# Designing a minibinder for an Mrr restriction protein

How does a small helical protein grip a surface that is both charged and greasy? Our target, the Mrr restriction system protein from Marine Group I, presents lysines and arginines alongside exposed tryptophans. Water competes for the charged groups, while the flat rings need partners of matching shape.

Target sequence: MAYPPESQVRLPLLRFAKDGKLKSVLDAEKYLSKRFKLTNAEINRTKKSGNERLFLHRVRWSRTILKYSGLVSDPKTGFFKITPGGLKILKNPPPVLNDKFLSQFPEFKKWRRRKK

Starting binder, 86 residues: SEQLRELIRLARALIEAIRTKSPDAEAIFNELVRKANPYAMETGDPEIYYAMSDEAEEELAESVGKGDPAAIEKLLKILERKLAAQ

Here is the predicted structure of the unmutated complex.
């Protein structure tokens, strides 16, 4: 199984939350590791430029993008929950939730324009 | 912030390392990325978030490998603008 880029993690991550229940990011990583058929070596591979496990990093990044797209919320640190917008996307999802597709959402546009 | 000043220091050091063809350039780049990623996640700053995406990271690493500081200079300008806005 090819090791997925962050953009390919987004839709499976959103689907993991489709039952509407509160989901942990660490549980999402475990589930998605099995779905992508990652070996233990691949699960434990760290970023070249850091100490964080690379796949966990991609799951966290994907969750953040979904949040700022309005497709999940984070009611509690380390957790997330699908929104009505996220459920609507799952009815007829694109193959990949790439930035071009996400640019249609007002929440994503607003976040991308933030200056701090 | 101290985190942002540290990122700026690392970006400046990296540009100098690239220009002087220092063997330290890769190590400095890796430290810059290591510190920038948590900063991006903590602040939710989209410019830093996308400047340090996996794709952007690959472009930055390519620039370092080619001895071309231009992509790092662009990142530095973003960071300096963020500091000035605080």
């Amino acid at each position: 199984m090819a090791y997925p880029p962050e953009s390919q993690v987004r839709l499976p991550l959103l689907r993991f939350a489709k039952d509407g229940k509160l989901k942990s990011v660490l549980d999402a990583e475990k589930y998605l590791s099995k779905r992508f058929k990652l070996t233990n070596a691949e699960i434990n591979r760290t970023k070249k430029s850091g100490n964080e496990r690379l796949f966990l990093h991609r799951v966290r990044w994907s969750r953040t993008i979904l949040k700022y797209s309005g497709l999940v919320s984070d009611p509690k640190t380390g957790f997330f929950k699908i929104t009505p917008g996220g459920l609507k996307i799952l009815k007829n999802p694109p193959p990949v939730l790439n930035d071009k597709f996400l640019s249609q959402f007002p929440e994503f546009k607003k976040w991308r324009r933030r200056k701090k | 912030s101290e985190q942002l000043r540290e990122l700026i220091r690392l970006a400046r050091a990296l540009i100098e390392a690239i220009r002087t063809k220092s063997p330290d350039a890769e190590a400095i780049f890796n430290e810059l990325v290591r510190k920038a990623n948590p900063y991006a996640m903590e602040t939710g700053d989209p410019e830093i978030y996308y400047a340090m995406s996996d794709e952007a990271e690959e472009e930055l690493a390519e620039s370092v490998g080619k001895g071309d500081p231009a992509a790092i200079e662009k990142l530095l300008k973003i960071l300096e603008r963020k500091l000035a806005a605080q």

All the complexes here are models, and every binding outcome is predicted from them rather than measured. Each design is compared with the parent, the best binder so far, which at first is the starting sequence.

## 1. Tyr50→Pro

What happens if a tyrosine in the binder's third helix becomes proline? Tyr50→Pro is predicted to bind worse. The parent's tyrosine hydrogen-bonds to the target's Asp99 and lies against that residue, Trp111 and Arg112. With proline, no reliable binding arrangement emerges. Lost contacts could be responsible, as could a disturbed helix.

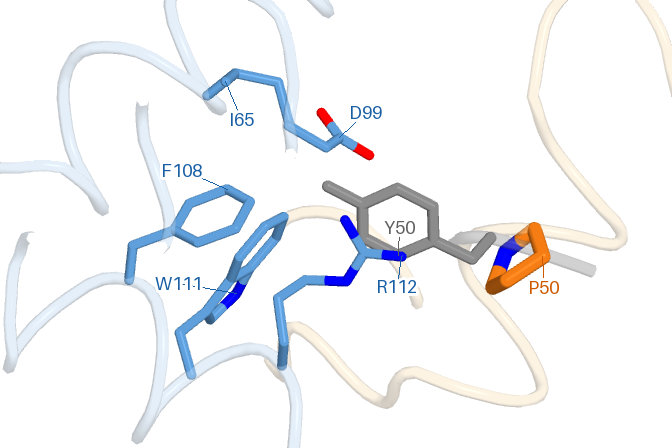
Tyr50→Pro near the target's Asp99, Trp111 and Arg112, with the old side chain gray, the new one orange and target residues blue. Here and below, any dashes link polar atoms that lie close in one sampled model; the discussion ignores those that don't recur across predictions.

## 2. Ala85→Ser

Does a hydroxyl near the binder's C-terminus matter? With Ala85→Ser, predicted binding is essentially unchanged. Alanine only grazes the target's Lys116, whereas serine rests against it. Elsewhere, the binder's Tyr49 loses contact with the target's Thr64. The parent stays.

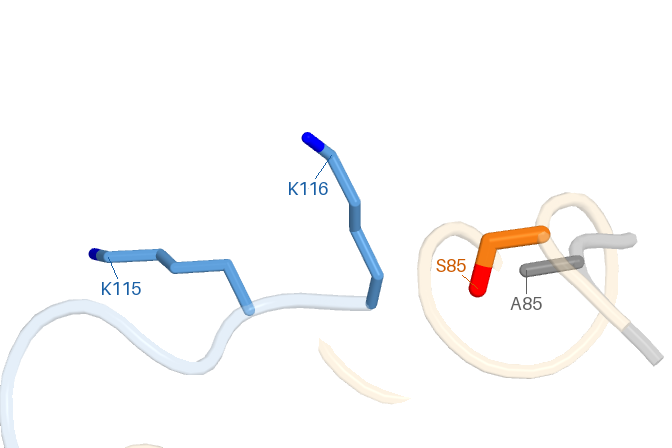
Ala85→Ser beside the target's Lys115 and Lys116.

## 3. Tyr50→Glu

Can an acid stand in for tyrosine? Tyr50→Glu is predicted to impair binding, and its placement on the target is uncertain. Glutamate might in principle pair with the target's Arg112, but it has no ring to lay against Trp111 and could repel Asp99.

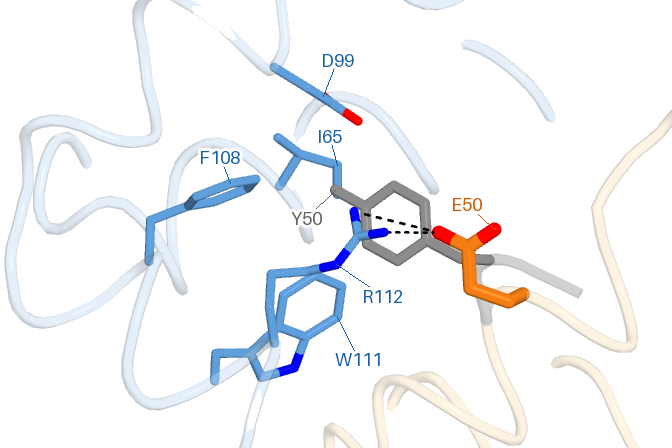
Tyr50→Glu with the target's Asp99, Trp111 and Arg112.

## 4. Tyr50→Gly

What if the side chain goes altogether? Tyr50→Gly is expected to be a weaker binder. The model finds no convincing complex. Glycine offers neither the ring nor the hydroxyl that met the target's Trp111 and Asp99, and it also tends to loosen helices.

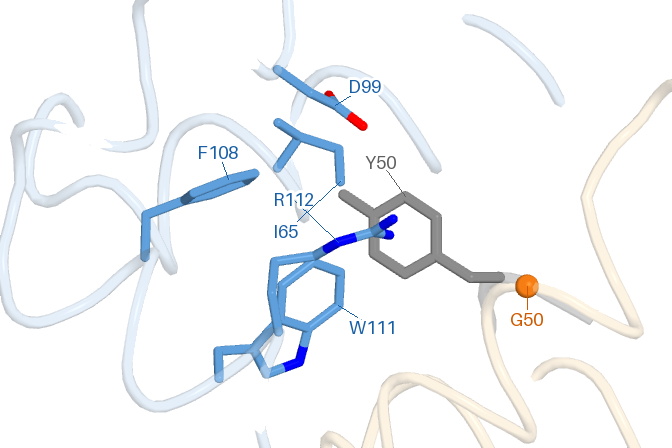
Tyr50→Gly next to the target's Asp99, Phe108 and Trp111.

## 5. Gly44→Thr

Will the loop between the binder's second and third helices take a side chain? Gly44→Thr is predicted to be damaging. In the parent, the glycine backbone hydrogen-bonds to the target's Trp111, but the variant has no dependable docked position. Branched threonine may crowd this close approach or resist the turn that glycine allows.

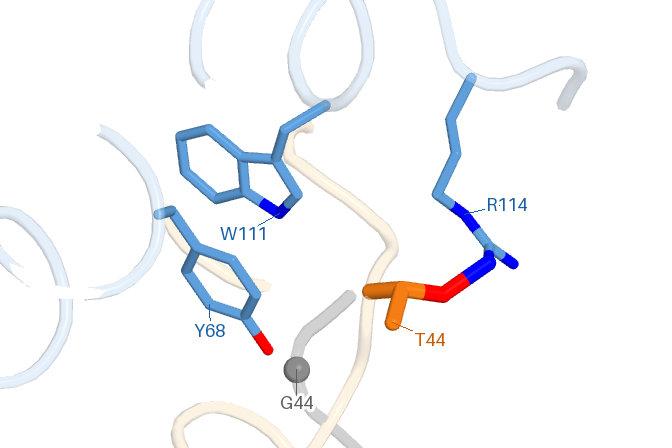
Gly44→Thr near the target's Tyr68, Trp111 and Arg114.

## 6. Asn37→Phe

How does an aromatic ring fare at position 37 of the second helix? Asn37→Phe reduces predicted binding. Asparagine only brushes the target's Lys47, His57 and Trp61, which might suggest spare room. Yet phenylalanine yields no trustworthy complex, perhaps because the gap is too small for it.

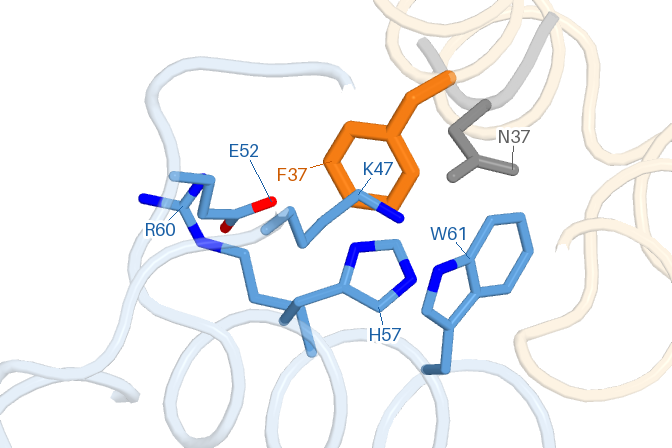
Asn37→Phe among the target's Lys47, His57, Arg60 and Trp61.

## 7. Tyr50→Arg

Could a positive charge serve at position 50? Tyr50→Arg is predicted to bind worse, again without a well-defined complex. Arginine could in principle pair with the target's Asp99, but it would also sit near Arg112. Since proline, glutamate, glycine and arginine all fall short, the likeliest common cause is losing tyrosine's combination of ring and hydroxyl.

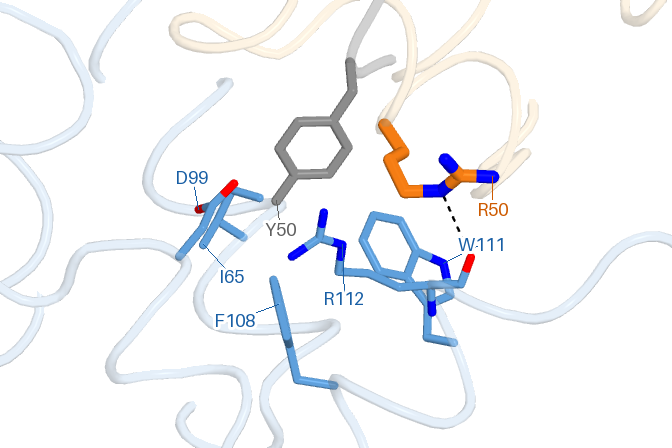
Tyr50→Arg with the target's Asp99, Trp111 and Arg112.

## 8. Asn37→Thr

What about a small, branched residue at position 37? Asn37→Thr is predicted to be tolerated, with no clear gain. Threonine settles against the target's Trp61, which asparagine only skims. Set beside phenylalanine, this suggests that the position suits compact side chains. The parent keeps its asparagine.

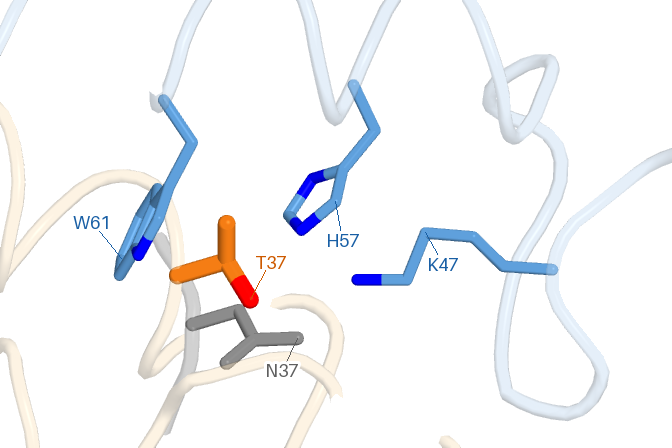
Asn37→Thr beside the target's Lys47, His57 and Trp61.

## 9. Met41→Leu

Does it matter which hydrophobic residue sits late in the second helix? Met41→Leu is predicted to improve binding greatly. Both side chains lie against the target's Arg60 and Trp61, and the binder's Tyr49 gains a backbone hydrogen bond to Trp61. So small a change in contacts hardly explains the size of the effect, though leucine, being less flexible, may fit more snugly. This design becomes the parent.

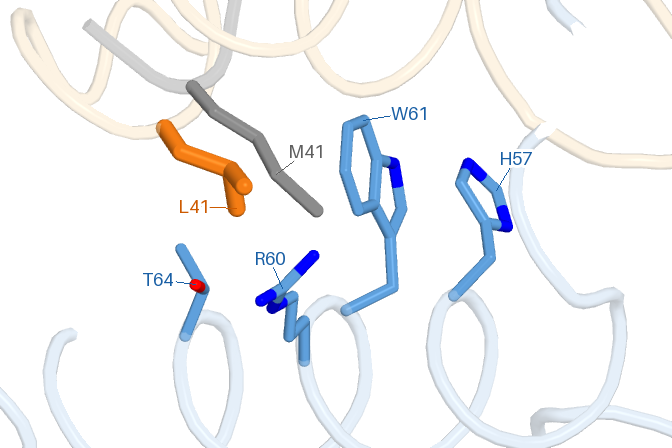
Met41→Leu with the target's His57, Arg60, Trp61 and Thr64.

## 10. Asp54→Glu

What does lengthening an acid in the fourth helix by one carbon do? Asp54→Glu is predicted to bind far better. Glutamate keeps the salt bridge to the target's Arg58 and trades a hydrogen bond to His57 for packing against both His57 and Arg58.

Elsewhere, the binder's Asn37 now hydrogen-bonds to the target's Lys47 and meets His57, and Leu41 reaches Thr64, although Tyr49 loses its newly gained backbone bond. The extra reach plausibly lets the surfaces settle together while preserving the charge pair. The new parent carries Met41→Leu + Asp54→Glu.

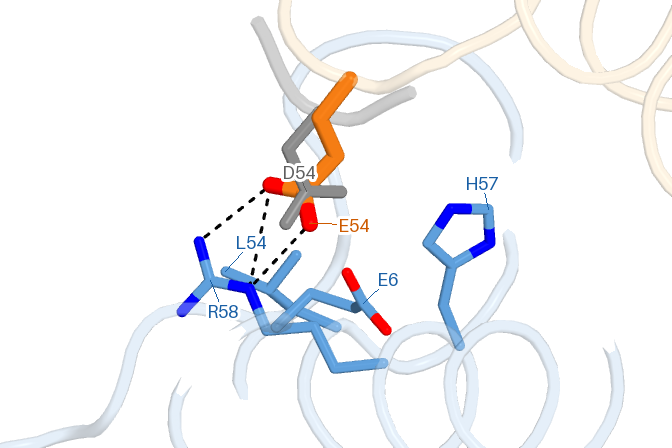
Asp54→Glu near the target's Leu54, His57 and Arg58.

## 11. Arg34→Lys

Are two basic residues interchangeable in the second helix? Arg34→Lys leaves predicted binding about the same. Either one makes only glancing contact with the target's Gly50 and Asn51. The binder's Val33 gains contact with Gly50, while its Asn37 and Pro46 slip from the target's Trp61 and Arg114, respectively. The substitution is not kept.

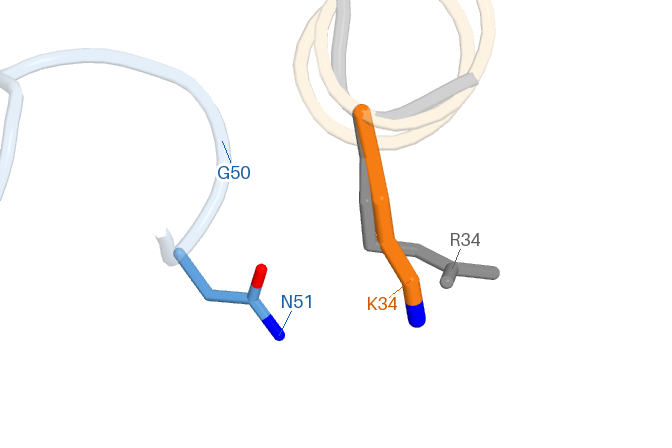
Arg34→Lys beside the target's Gly50 and Asn51.

## 12. Glu54→Lys

And if the charge at position 54 is reversed? Glu54→Lys is expected to be a much weaker binder. The salt bridge gives way to a positive charge close to the target's Arg58. The binder's Asn37 also loses its hold on the target's Lys47 and Trp61, and the contact with Ser49 shifts from binder Phe29 to Asn30. Lysine is long too, so glutamate's advantage appears to need negative charge as well as reach.

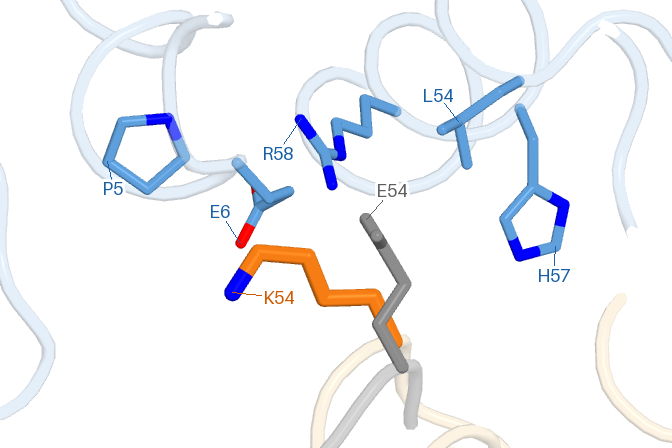
Glu54→Lys with the target's Glu6, His57 and Arg58.

## 13. Tyr49→Arg

Can arginine replace the other tyrosine of this pair in the third helix? Tyr49→Arg is predicted to be severely damaging. The tyrosine nestles among the target's Trp61, Thr64, Ile65 and Trp111 and hydrogen-bonds to the Trp61 backbone. The variant cannot be placed with confidence, probably because a charged group is costly to bury in such nonpolar surroundings.

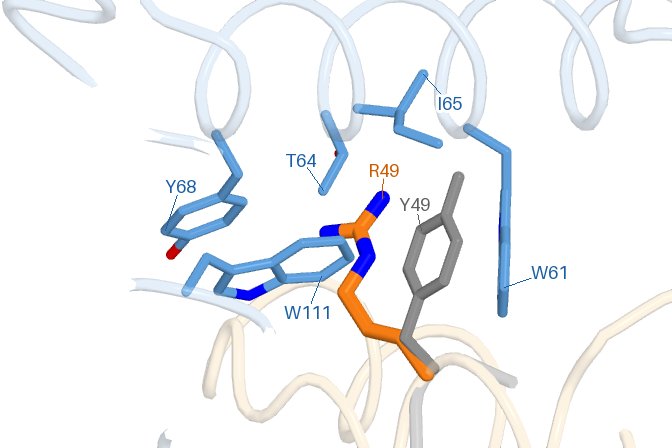
Tyr49→Arg, laid onto the parent's pose, among the target's Trp61, Thr64, Ile65 and Trp111.

## 14. Met52→Ala

What follows from trimming a methionine in the third helix? With Met52→Ala, predicted binding is reduced. Both residues make only slight contact with the target's Trp61, so direct contacts do not explain the result. The binder's Gly44 does lose a backbone hydrogen bond to the target's Arg114, hinting that methionine helps support the binder's shape.

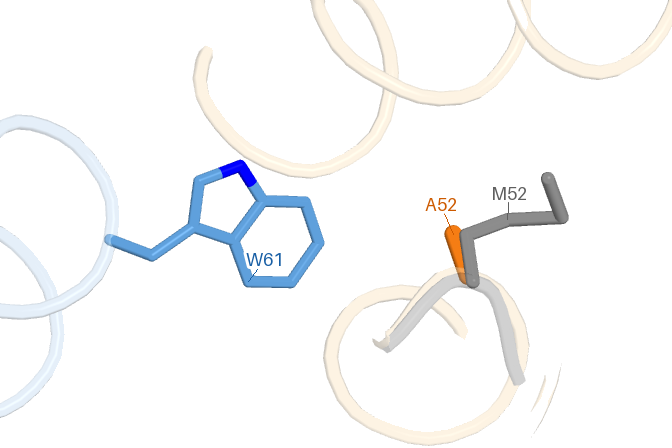
Met52→Ala near the target's Trp61.

## 15. Phe29→Ser

Does the second helix need its phenylalanine? Phe29→Ser is predicted to be tolerated, binding about as well as the parent. Serine gives up the ring's contact with the target's Ser49, but the binder's Asn30 and Arg34 move against that residue, and Arg34 hydrogen-bonds to its backbone. These neighbors may compensate. The parent is retained.

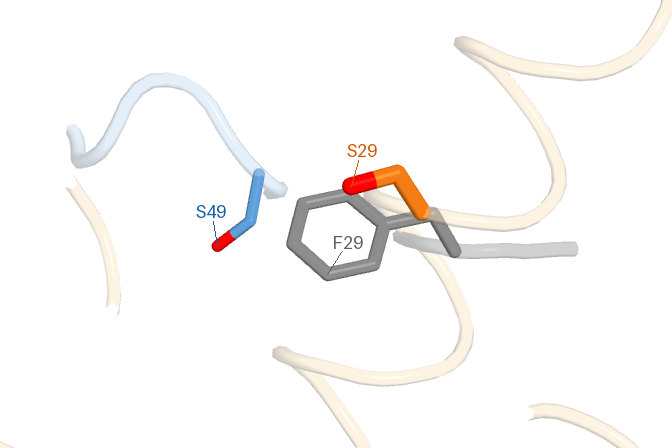
Phe29→Ser beside the target's Ser49.

## 16. Leu41→Pro

How does proline do at position 41? Leu41→Pro is predicted to impair binding. Proline still touches the target's Trp61 and makes a backbone hydrogen bond to Thr64, but leucine's packing against Arg60 and Thr64 is gone. The binder's Asn37 also lets go of the target's Lys47 and Trp61. A new salt bridge from binder Glu42 to target Arg63 apparently cannot offset these losses, and proline may also strain the helix.

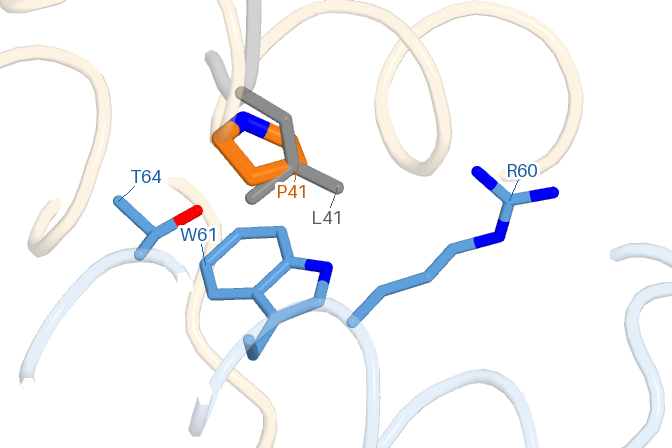
Leu41→Pro with the target's Arg60, Trp61 and Thr64.

## What the target asks of a binder

The best design is Met41→Leu + Asp54→Glu, which has a confidently modeled interface and is predicted to bind far better than the starting binder.

Final sequence: SEQLRELIRLARALIEAIRTKSPDAEAIFNELVRKANPYALETGDPEIYYAMSEEAEEELAESVGKGDPAAIEKLLKILERKLAAQ

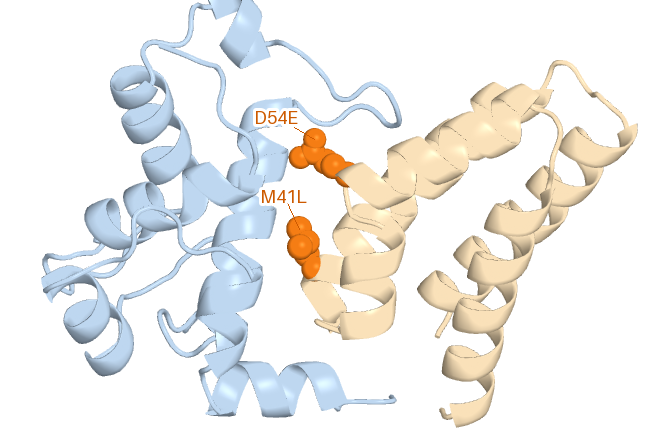
The final complex, with the target pale blue, the binder pale orange and the substituted Leu41 and Glu54 side chains as orange spheres.

The predictions favor an aromatic and hydrophobic center. The binder's Tyr49 fits between the target's Trp61 and Trp111, while Tyr50 covers Trp111 and Arg112 and hydrogen-bonds to Asp99. Leucine is the preferred residue of those tried at binder position 41, against the target's Arg60, Trp61 and Thr64. Glycine at 44 brings the binder's backbone close to the target's Trp111 and Arg114.

Around that center, they favor a long acid at binder position 54, facing the target's Arg58, and a compact polar residue at 37. Met52 is worth keeping despite its marginal contact. The binder's Pro46 and Glu57 also engage the target, the latter pairing with Lys47, but neither is tested here. Binder positions 29, 34 and 85 each tolerate the one substitution tried.

The models argue against replacing either tyrosine with a charged residue, or Tyr50 with glycine or proline. They also disfavor threonine at 44, a bulky ring at 37, proline at 41 and, especially, a positive charge facing the target's Arg58.